# A nanobody against the helices and strand edge of PqqD

A glutamate stood among the leucines of a helical face on the target, bacterial coenzyme PQQ synthesis protein D (PqqD), placing a negative charge beside a hydrophobic patch. Next to them ran a strand whose backbone was available for hydrogen bonding. The binder was a 114-residue nanobody, numbered here sequentially along its chain, as is the target. All structures and binding effects described are computed predictions, and none was measured.

Target sequence: MKLKEGILRHHDRNDEYIGVTTGDLAETFNGMIRYNTTTHFILEKLQADTTKEELITSLCQEYDVTPTEASADLTPLLQELTTLGLLEK

Starting nanobody: QVQLVESGGGLVQAGGSLRLSCAASGSITIDKRAGWYRQAPGKQRELVAAIIGLGMLVYADSVKGRFTLSRDNAKNTVYLQMNSLKPEDTAVYYCNVRARGDYWGQGTQVTVSS

Computed backbone of the complex, before any changes:
Amino acid sequence: MKLKEGILRHHDRNDEYIGVTTGDLAETFNGMIRYNTTTHFILEKLQADTTKEELITSLCQEYDVTPTEASADLTPLLQELTTLGLLEK
Amino acid sequence: QVQLVESGGGLVQAGGSLRLSCAASGSITIDKRAGWYRQAPGKQRELVAAIIGLGMLVYADSVKGRFTLSRDNAKNTVYLQMNSLKPEDTAVYYCNVRARGDYWGQGTQVTVSS
């Protein structure tokens, strides 16, 4: 899985990030996302093709979380990105 | 039994503000995905704003910069702060929470007059 091209991402102050859909991607979902440093870490990993298992491993290495906690947080994030049409299979 | 209780809707003049609240019953967790949809007469229900796991916020283009979604986990409540309201924002607003199930509120009317 990989994040689709066409999201302009910007680091706002205070560890907040904004992503805005542009171009052809905006025809799929026209809007914005606002997210924190942890979600930014995940979205950066999604710049290259990866797996849920690799993302869980990365979260466990970077943060003090269990694989079960990481999976519980990742599952709804990845499902919503898929529903919005922002992920490539 | 009703599991999501919406409040805060009403009539407001253009340029005004409203704050919508959605209180979830204690067994429904709001920490995975919670948000608001709206439906105007004769139109399809559309996403307004959602908060997703890891704290990602999604906003429709028509409301970005004007609406702010937040949640209070201690109160098990999701809020939609609606500023700079326009007549085009007139709709029934529905709270939606996705946890182990997919829960919807009954809807609250927001009417923005010129």

In the starting model, the binder's Arg33, in CDR1, formed a salt bridge with that glutamate, target Glu80. CDR2 lay across the hydrophobic patch and paired with the target strand at Met32 and Arg34, while the framework reached target Asn30 and Met32. Each candidate was made from the running best and compared with it.

## CDR2 and the hydrophobic patch

The first candidate carried I52Y in CDR2 and was a poorer predicted binder. Ile52 had rested against target Leu77 and Glu80, but with tyrosine the nanobody could not be placed reliably. The ring may have been too large for a position so close to the helix.

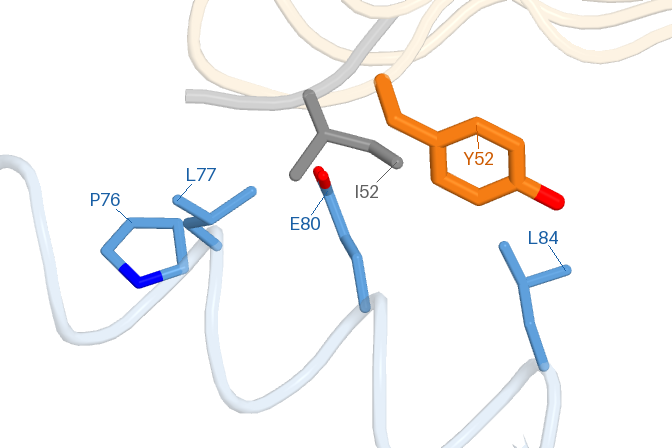
I52Y is shown near target Pro76, Leu77, Glu80 and Leu84, with the old side chain gray, the new one orange and target residues blue. The close-ups each come from a single predicted structure, whose polar contacts are dashed; the text follows the consensus of the predictions, so the two can differ.

M56L, further along CDR2, was predicted to strengthen binding greatly, and it became the running best. Met56 had touched target Ile33, Tyr35, Leu77 and Leu81. Leucine kept all but Leu81, and the binder's Ile52 gained contact with target Pro76. Being shorter and less flexible than methionine, leucine may have let the loop settle more closely, although the contacts alone hardly explained so large a gain.

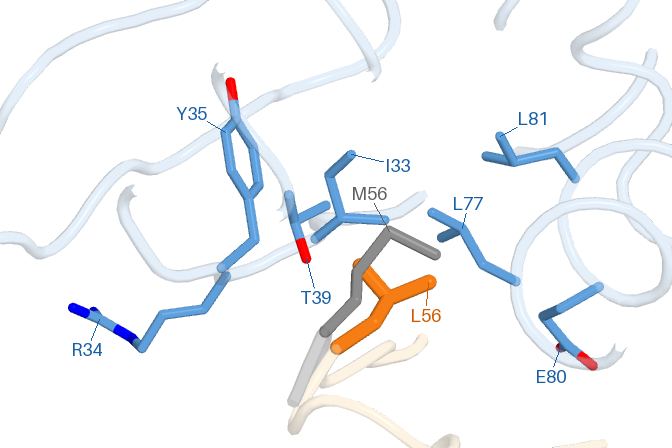
M56L is shown among target Ile33, Tyr35, Leu77 and Leu81.

The next candidate combined G53I, G55N and Y59R in CDR2, and the predicted effect was strongly negative. The binder's Gly53 had grazed target Pro76, Gly55 had grazed Arg34 and Tyr35, and Tyr59 had lain against Met32 while bonding to its backbone. No dependable complex emerged. Replacing glycines can crowd or strain a loop, but the loss could not be assigned to one mutation.

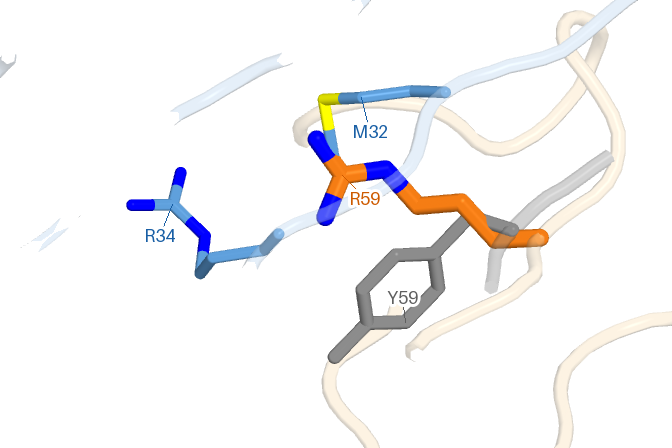
Y59R is shown beside target Met32 and Arg34, with the variant laid onto the earlier design's pose.

Together, G53D, L54M and L56I made a much poorer predicted binder. Previously, the binder's Leu54 had touched target Asp73 and bonded through its backbone to Asn36, while Leu56 occupied the hydrophobic patch. The variant's position was uncertain. An aspartate at 53 might have been repelled by target Asp73, though either leucine replacement could also have mattered.

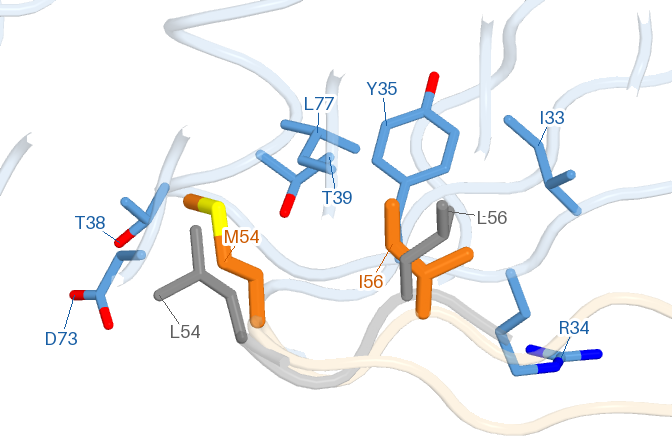
L54M and L56I are shown near target Ile33, Tyr35, Thr39, Asp73 and Leu77.

G55L, L56S and Y59E, made as a set, were predicted to weaken binding sharply. The model no longer settled on a binding arrangement. Serine offered little to replace Leu56 against target Ile33, Tyr35 and Leu77, and glutamate lacked the ring that had met target Met32. Leucine also added bulk at 55, so several explanations remained open.

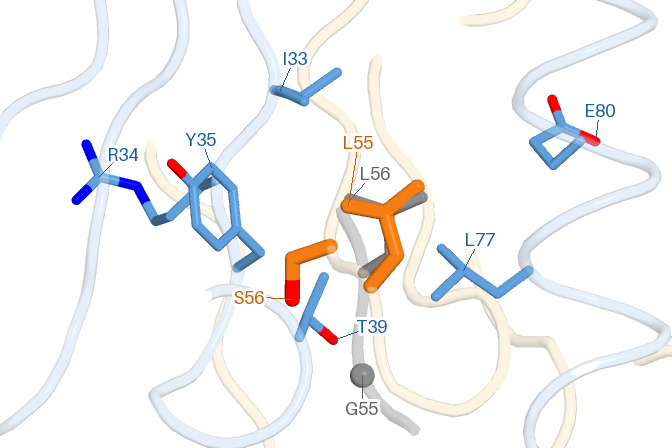
L56S and G55L are shown near target Ile33, Arg34, Tyr35 and Leu77.

## CDR1 and target Glu80

R33N, alone in CDR1, was predicted to be very harmful. Arg33 had supplied the salt bridge to target Glu80, and the asparagine variant had no trustworthy placement. A short, neutral side chain probably could neither reach the glutamate well nor balance its charge.

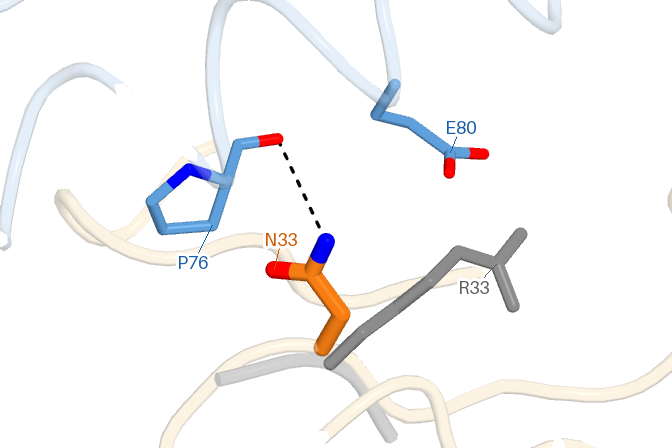
R33N is shown opposite target Pro76 and Glu80.

With R33K at the same position, predicted binding was essentially unchanged, and arginine stayed. Lysine retained the salt bridge and also leaned against target Glu80. Its similar reach and positive charge apparently made it an adequate substitute.

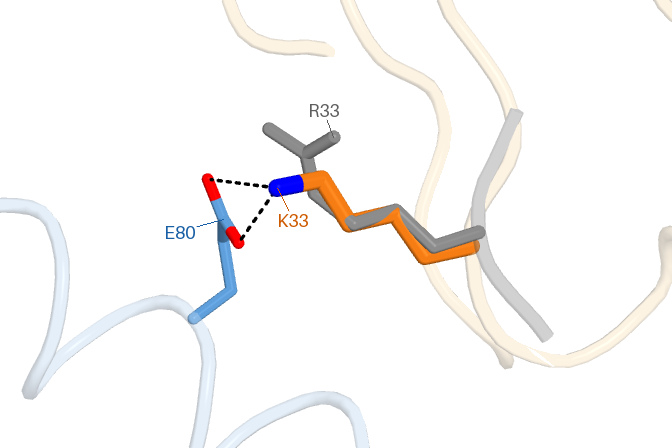
R33K is shown beside target Glu80.

## CDR2 along the helices

A candidate with I52H, L54S and L57F was a far poorer predicted binder. The binder's Ile52 had covered target Pro76 and Glu80, Leu54 had met Asp73, and Leu57 had lain along Arg34, paired backbone to backbone. The new complex was too uncertain to read. Histidine put a ring where tyrosine had already fared poorly, but the other mutations prevented a clean attribution.

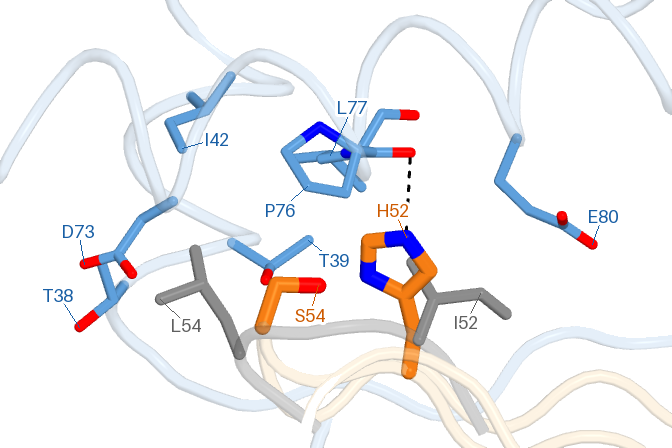
L54S and I52H are shown near target Thr39, Asp73, Pro76, Leu77 and Glu80.

For L56I on its own, the predicted effect was strongly negative. Leucine's contacts with target Ile33, Tyr35 and Leu77 gave way to an unresolved placement. Isoleucine has the same size and similar hydrophobicity, but branches nearer the backbone, so shape was the likely problem. This mutation could by itself have accounted for the earlier result with G53D and L54M.

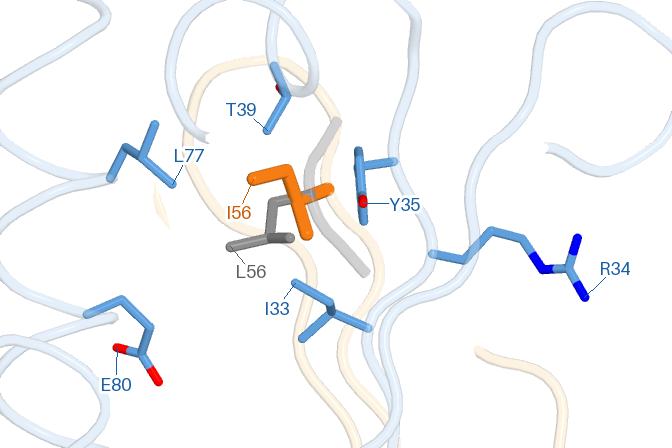
L56I is shown among target Ile33, Tyr35, Leu77 and Glu80.

G53S was predicted to be helpful and joined M56L in the running best. Where glycine had only brushed target Pro76, serine touched Asp73 and hydrogen-bonded to its backbone. The binder's Lys32 gained a salt bridge with target Asp73 and contact with Pro76. The backbone of Leu54 bonded to target Thr39, while Leu56 lost contact with Tyr35. A small hydroxyl seemed well suited to gripping the helix without crowding it.

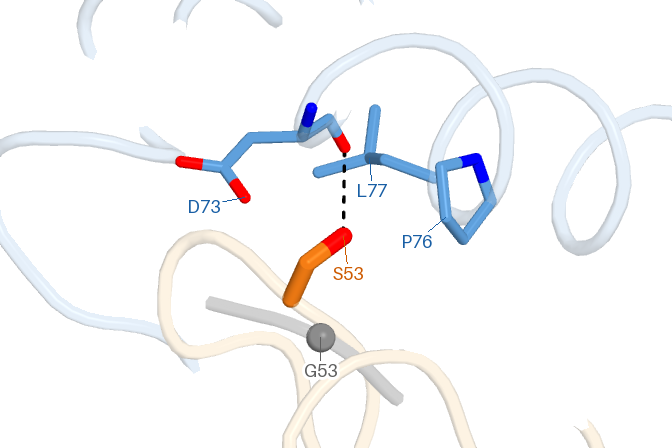
G53S is shown against target Asp73, Pro76 and Leu77.

## Around target Pro76 and Glu80

R33Y left predicted binding about level and was not kept. Tyrosine preserved the contact with target Glu80 but could not form arginine's salt bridge, which the binder's Arg98, in CDR3, supplied instead. Among smaller shifts, Ser53 gained contact with target Pro76. The result suggested that position 33 could do without a charge if it still reached the glutamate and another residue provided one.

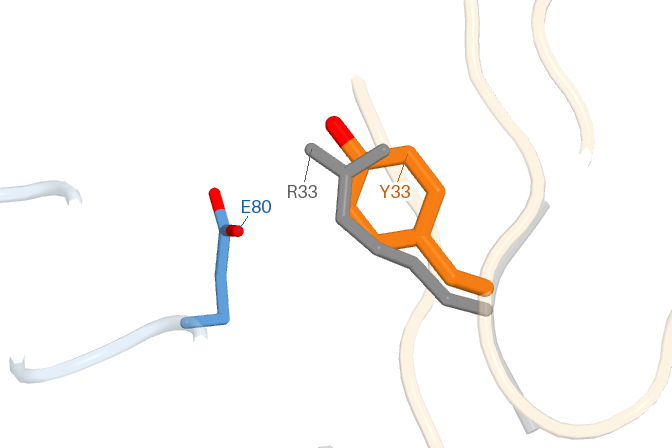
R33Y is shown next to target Glu80.

K32E in CDR1, with I52H and V58I in CDR2, was predicted to weaken binding greatly. Glutamate at 32 still touched target Pro76 but lost lysine's salt bridge to Asp73, and Ser53 lost its hold on Asp73 too. His52 hydrogen-bonded to target Glu80 but left Pro76. Ile58 added target Ile33 and Glu80 to valine's contacts with Phe29 and Leu84. Charge repulsion near Asp73 or the ring at 52 may have outweighed these additions.

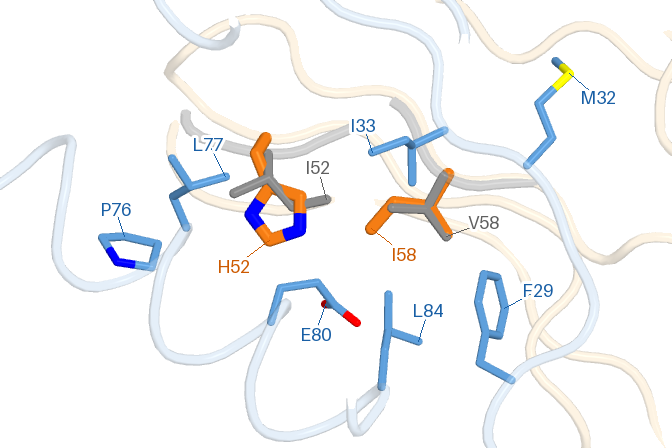
V58I and I52H are shown near target Phe29, Ile33, Pro76, Glu80 and Leu84.

The combination of I52V, G55D and V58I was a better predicted binder, and all three entered the running best. Val52 kept isoleucine's contacts with target Pro76 and Glu80, Ile58 extended to Glu80 while retaining Phe29 and Leu84, and Asp55 only skimmed Arg34 and Asn36. The binder's Ser53 gained a hydrogen bond to the backbone of target Leu77. Leu54 switched its backbone bond from target Thr39 to Asn36, and Lys32 lost its salt bridge. Less bulk at 52 and more at 58 may have improved the fit, but no mutation was isolated.

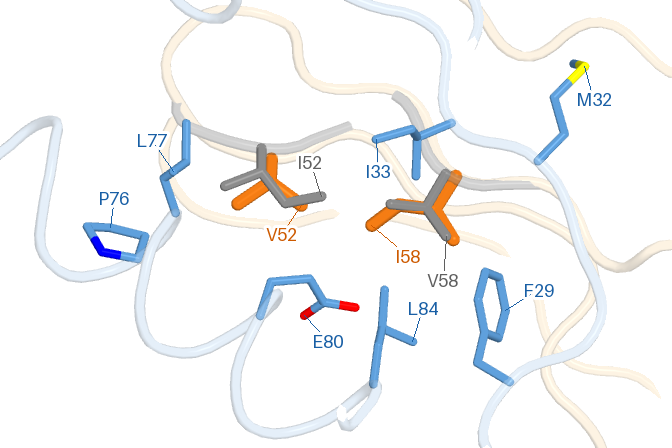
V58I and I52V are shown near target Phe29, Pro76, Leu77, Glu80 and Leu84.

Tried on this new running best, R33Y was predicted to be harmless, with no clear benefit, so arginine remained. Tyrosine again lay against target Glu80 while the binder's Arg98 took over the salt bridge. The same compensation had now appeared in two backgrounds.

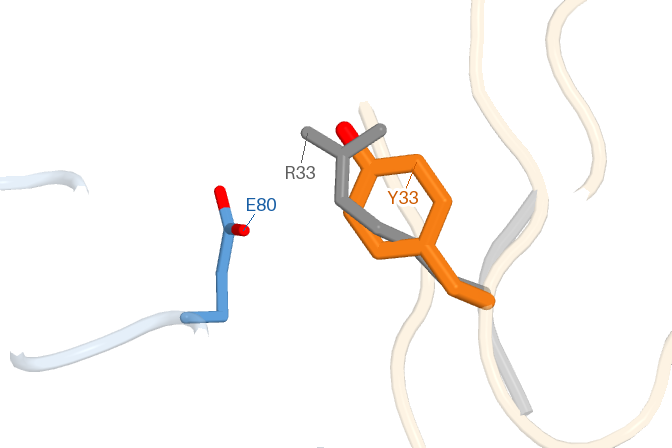
R33Y is shown facing target Glu80.

## The strand edge

L57D in CDR2 was predicted to weaken binding. Like leucine, aspartate touched target Arg34 and paired with its backbone, but no salt bridge formed despite their opposite charges. Elsewhere, the binder's Ser53 lost its bond to target Leu77, and Leu54 left Thr38 and traded Asn36 for Thr39. Lys32 regained its bridge to target Asp73 and Asp55 bonded to Asn36, evidently without compensating. Leucine may have lain better along the arginine's hydrocarbon stem.

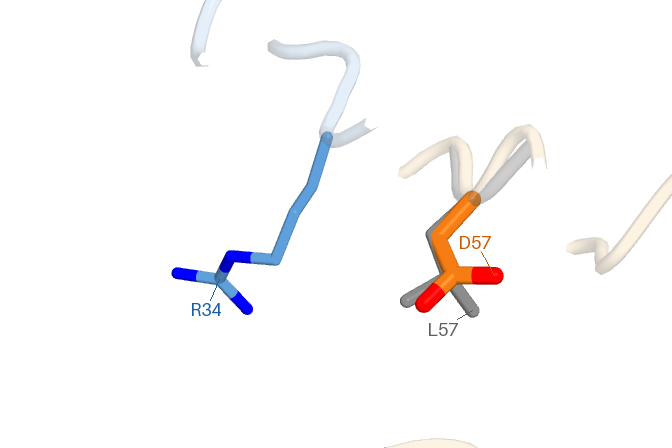
L57D is shown alongside target Arg34.

The predicted effect of Y59M, also in CDR2, was negative. Methionine retained both the backbone pairing and the contact with target Met32, while the binder's Ser53 lost its bond to target Leu77. A flat, rigid ring may have supported the strand better, although the local contacts did not distinguish the two residues.

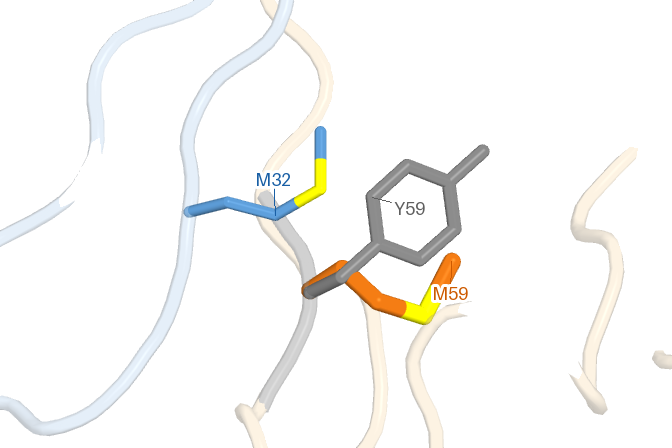
Y59M is shown against target Met32.

## CDR3 and the central interface

D102S, in CDR3, made no appreciable difference to predicted binding and was not carried forward. Neither aspartate nor serine held a lasting contact with the target, so the change in charge probably had little to act on.

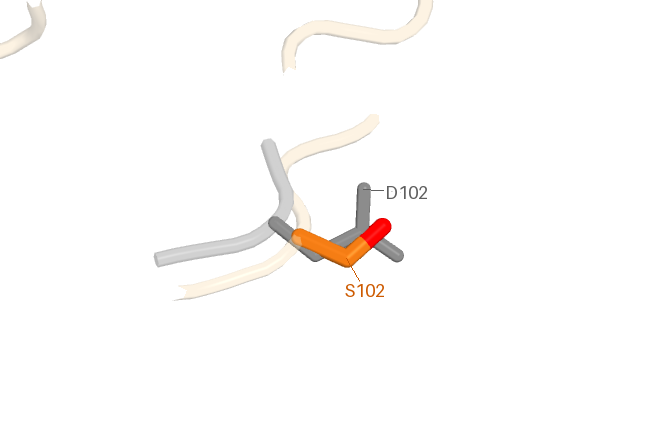
D102S is shown with no target residue close enough to be drawn.

R33K, L54V and L56A together gave a much poorer predicted binder. The binder's Arg33 had engaged target Glu80, Leu54 had touched Thr38, Asp73 and Leu77, and Leu56 had touched Ile33. The variant could not be positioned with confidence. Since lysine alone had been tolerated in an earlier background, shortening one or both leucines was the likelier cause.

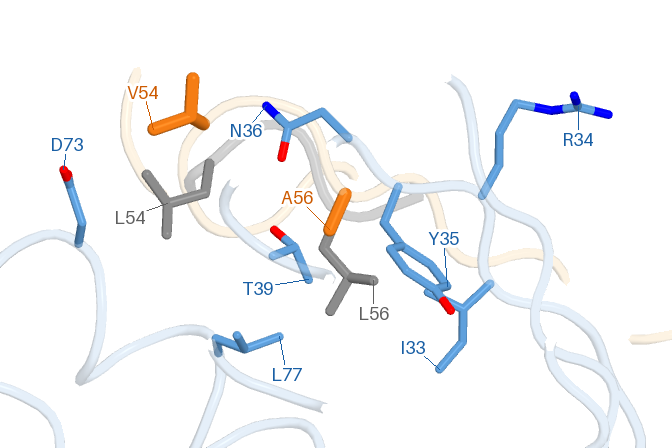
L54V and L56A are shown near target Ile33, Asn36, Thr39, Asp73 and Leu77.

## The whole interface

The best design overall carried I52V, G53S, G55D, M56L and V58I, all in CDR2. It was a far better predicted binder than the starting nanobody, and its interface was modelled with confidence.

Final nanobody: QVQLVESGGGLVQAGGSLRLSCAASGSITIDKRAGWYRQAPGKQRELVAAIVSLDLLIYADSVKGRFTLSRDNAKNTVYLQMNSLKPEDTAVYYCNVRARGDYWGQGTQVTVSS

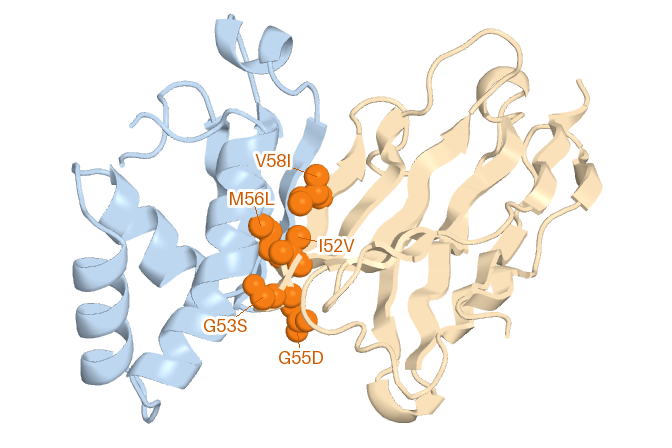
The final complex is shown with the target pale blue, the binder pale orange and the side chains that differ from the start as orange spheres.

Against this target, the predictions favored a closely fitted CDR2. Binder position 56, facing target Ile33, did best with leucine, ahead of methionine and far ahead of isoleucine. Position 53 favored serine, able to bond to the helix backbone at target Asp73 and Leu77. Compact aliphatic residues suited position 52, against target Pro76 and Glu80, and position 58, against Phe29 and Leu84. Leucine remained at 54, although its replacements were tested only in combinations.

Along the strand, the models favored backbone pairing supported by substantial side chains, with binder Leu57 on target Arg34 and Tyr59 on Met32. Target Glu80 was best served by a long side chain at binder position 33 and a positive partner, whether at 33 or 98. The predictions argued against rings at 52, branching near the backbone at 56, asparagine at 33, aspartate at 57 and methionine at 59. Small residues at 54 and 56 and acidic residues at 32 and 53 also looked risky, though only from combined mutations.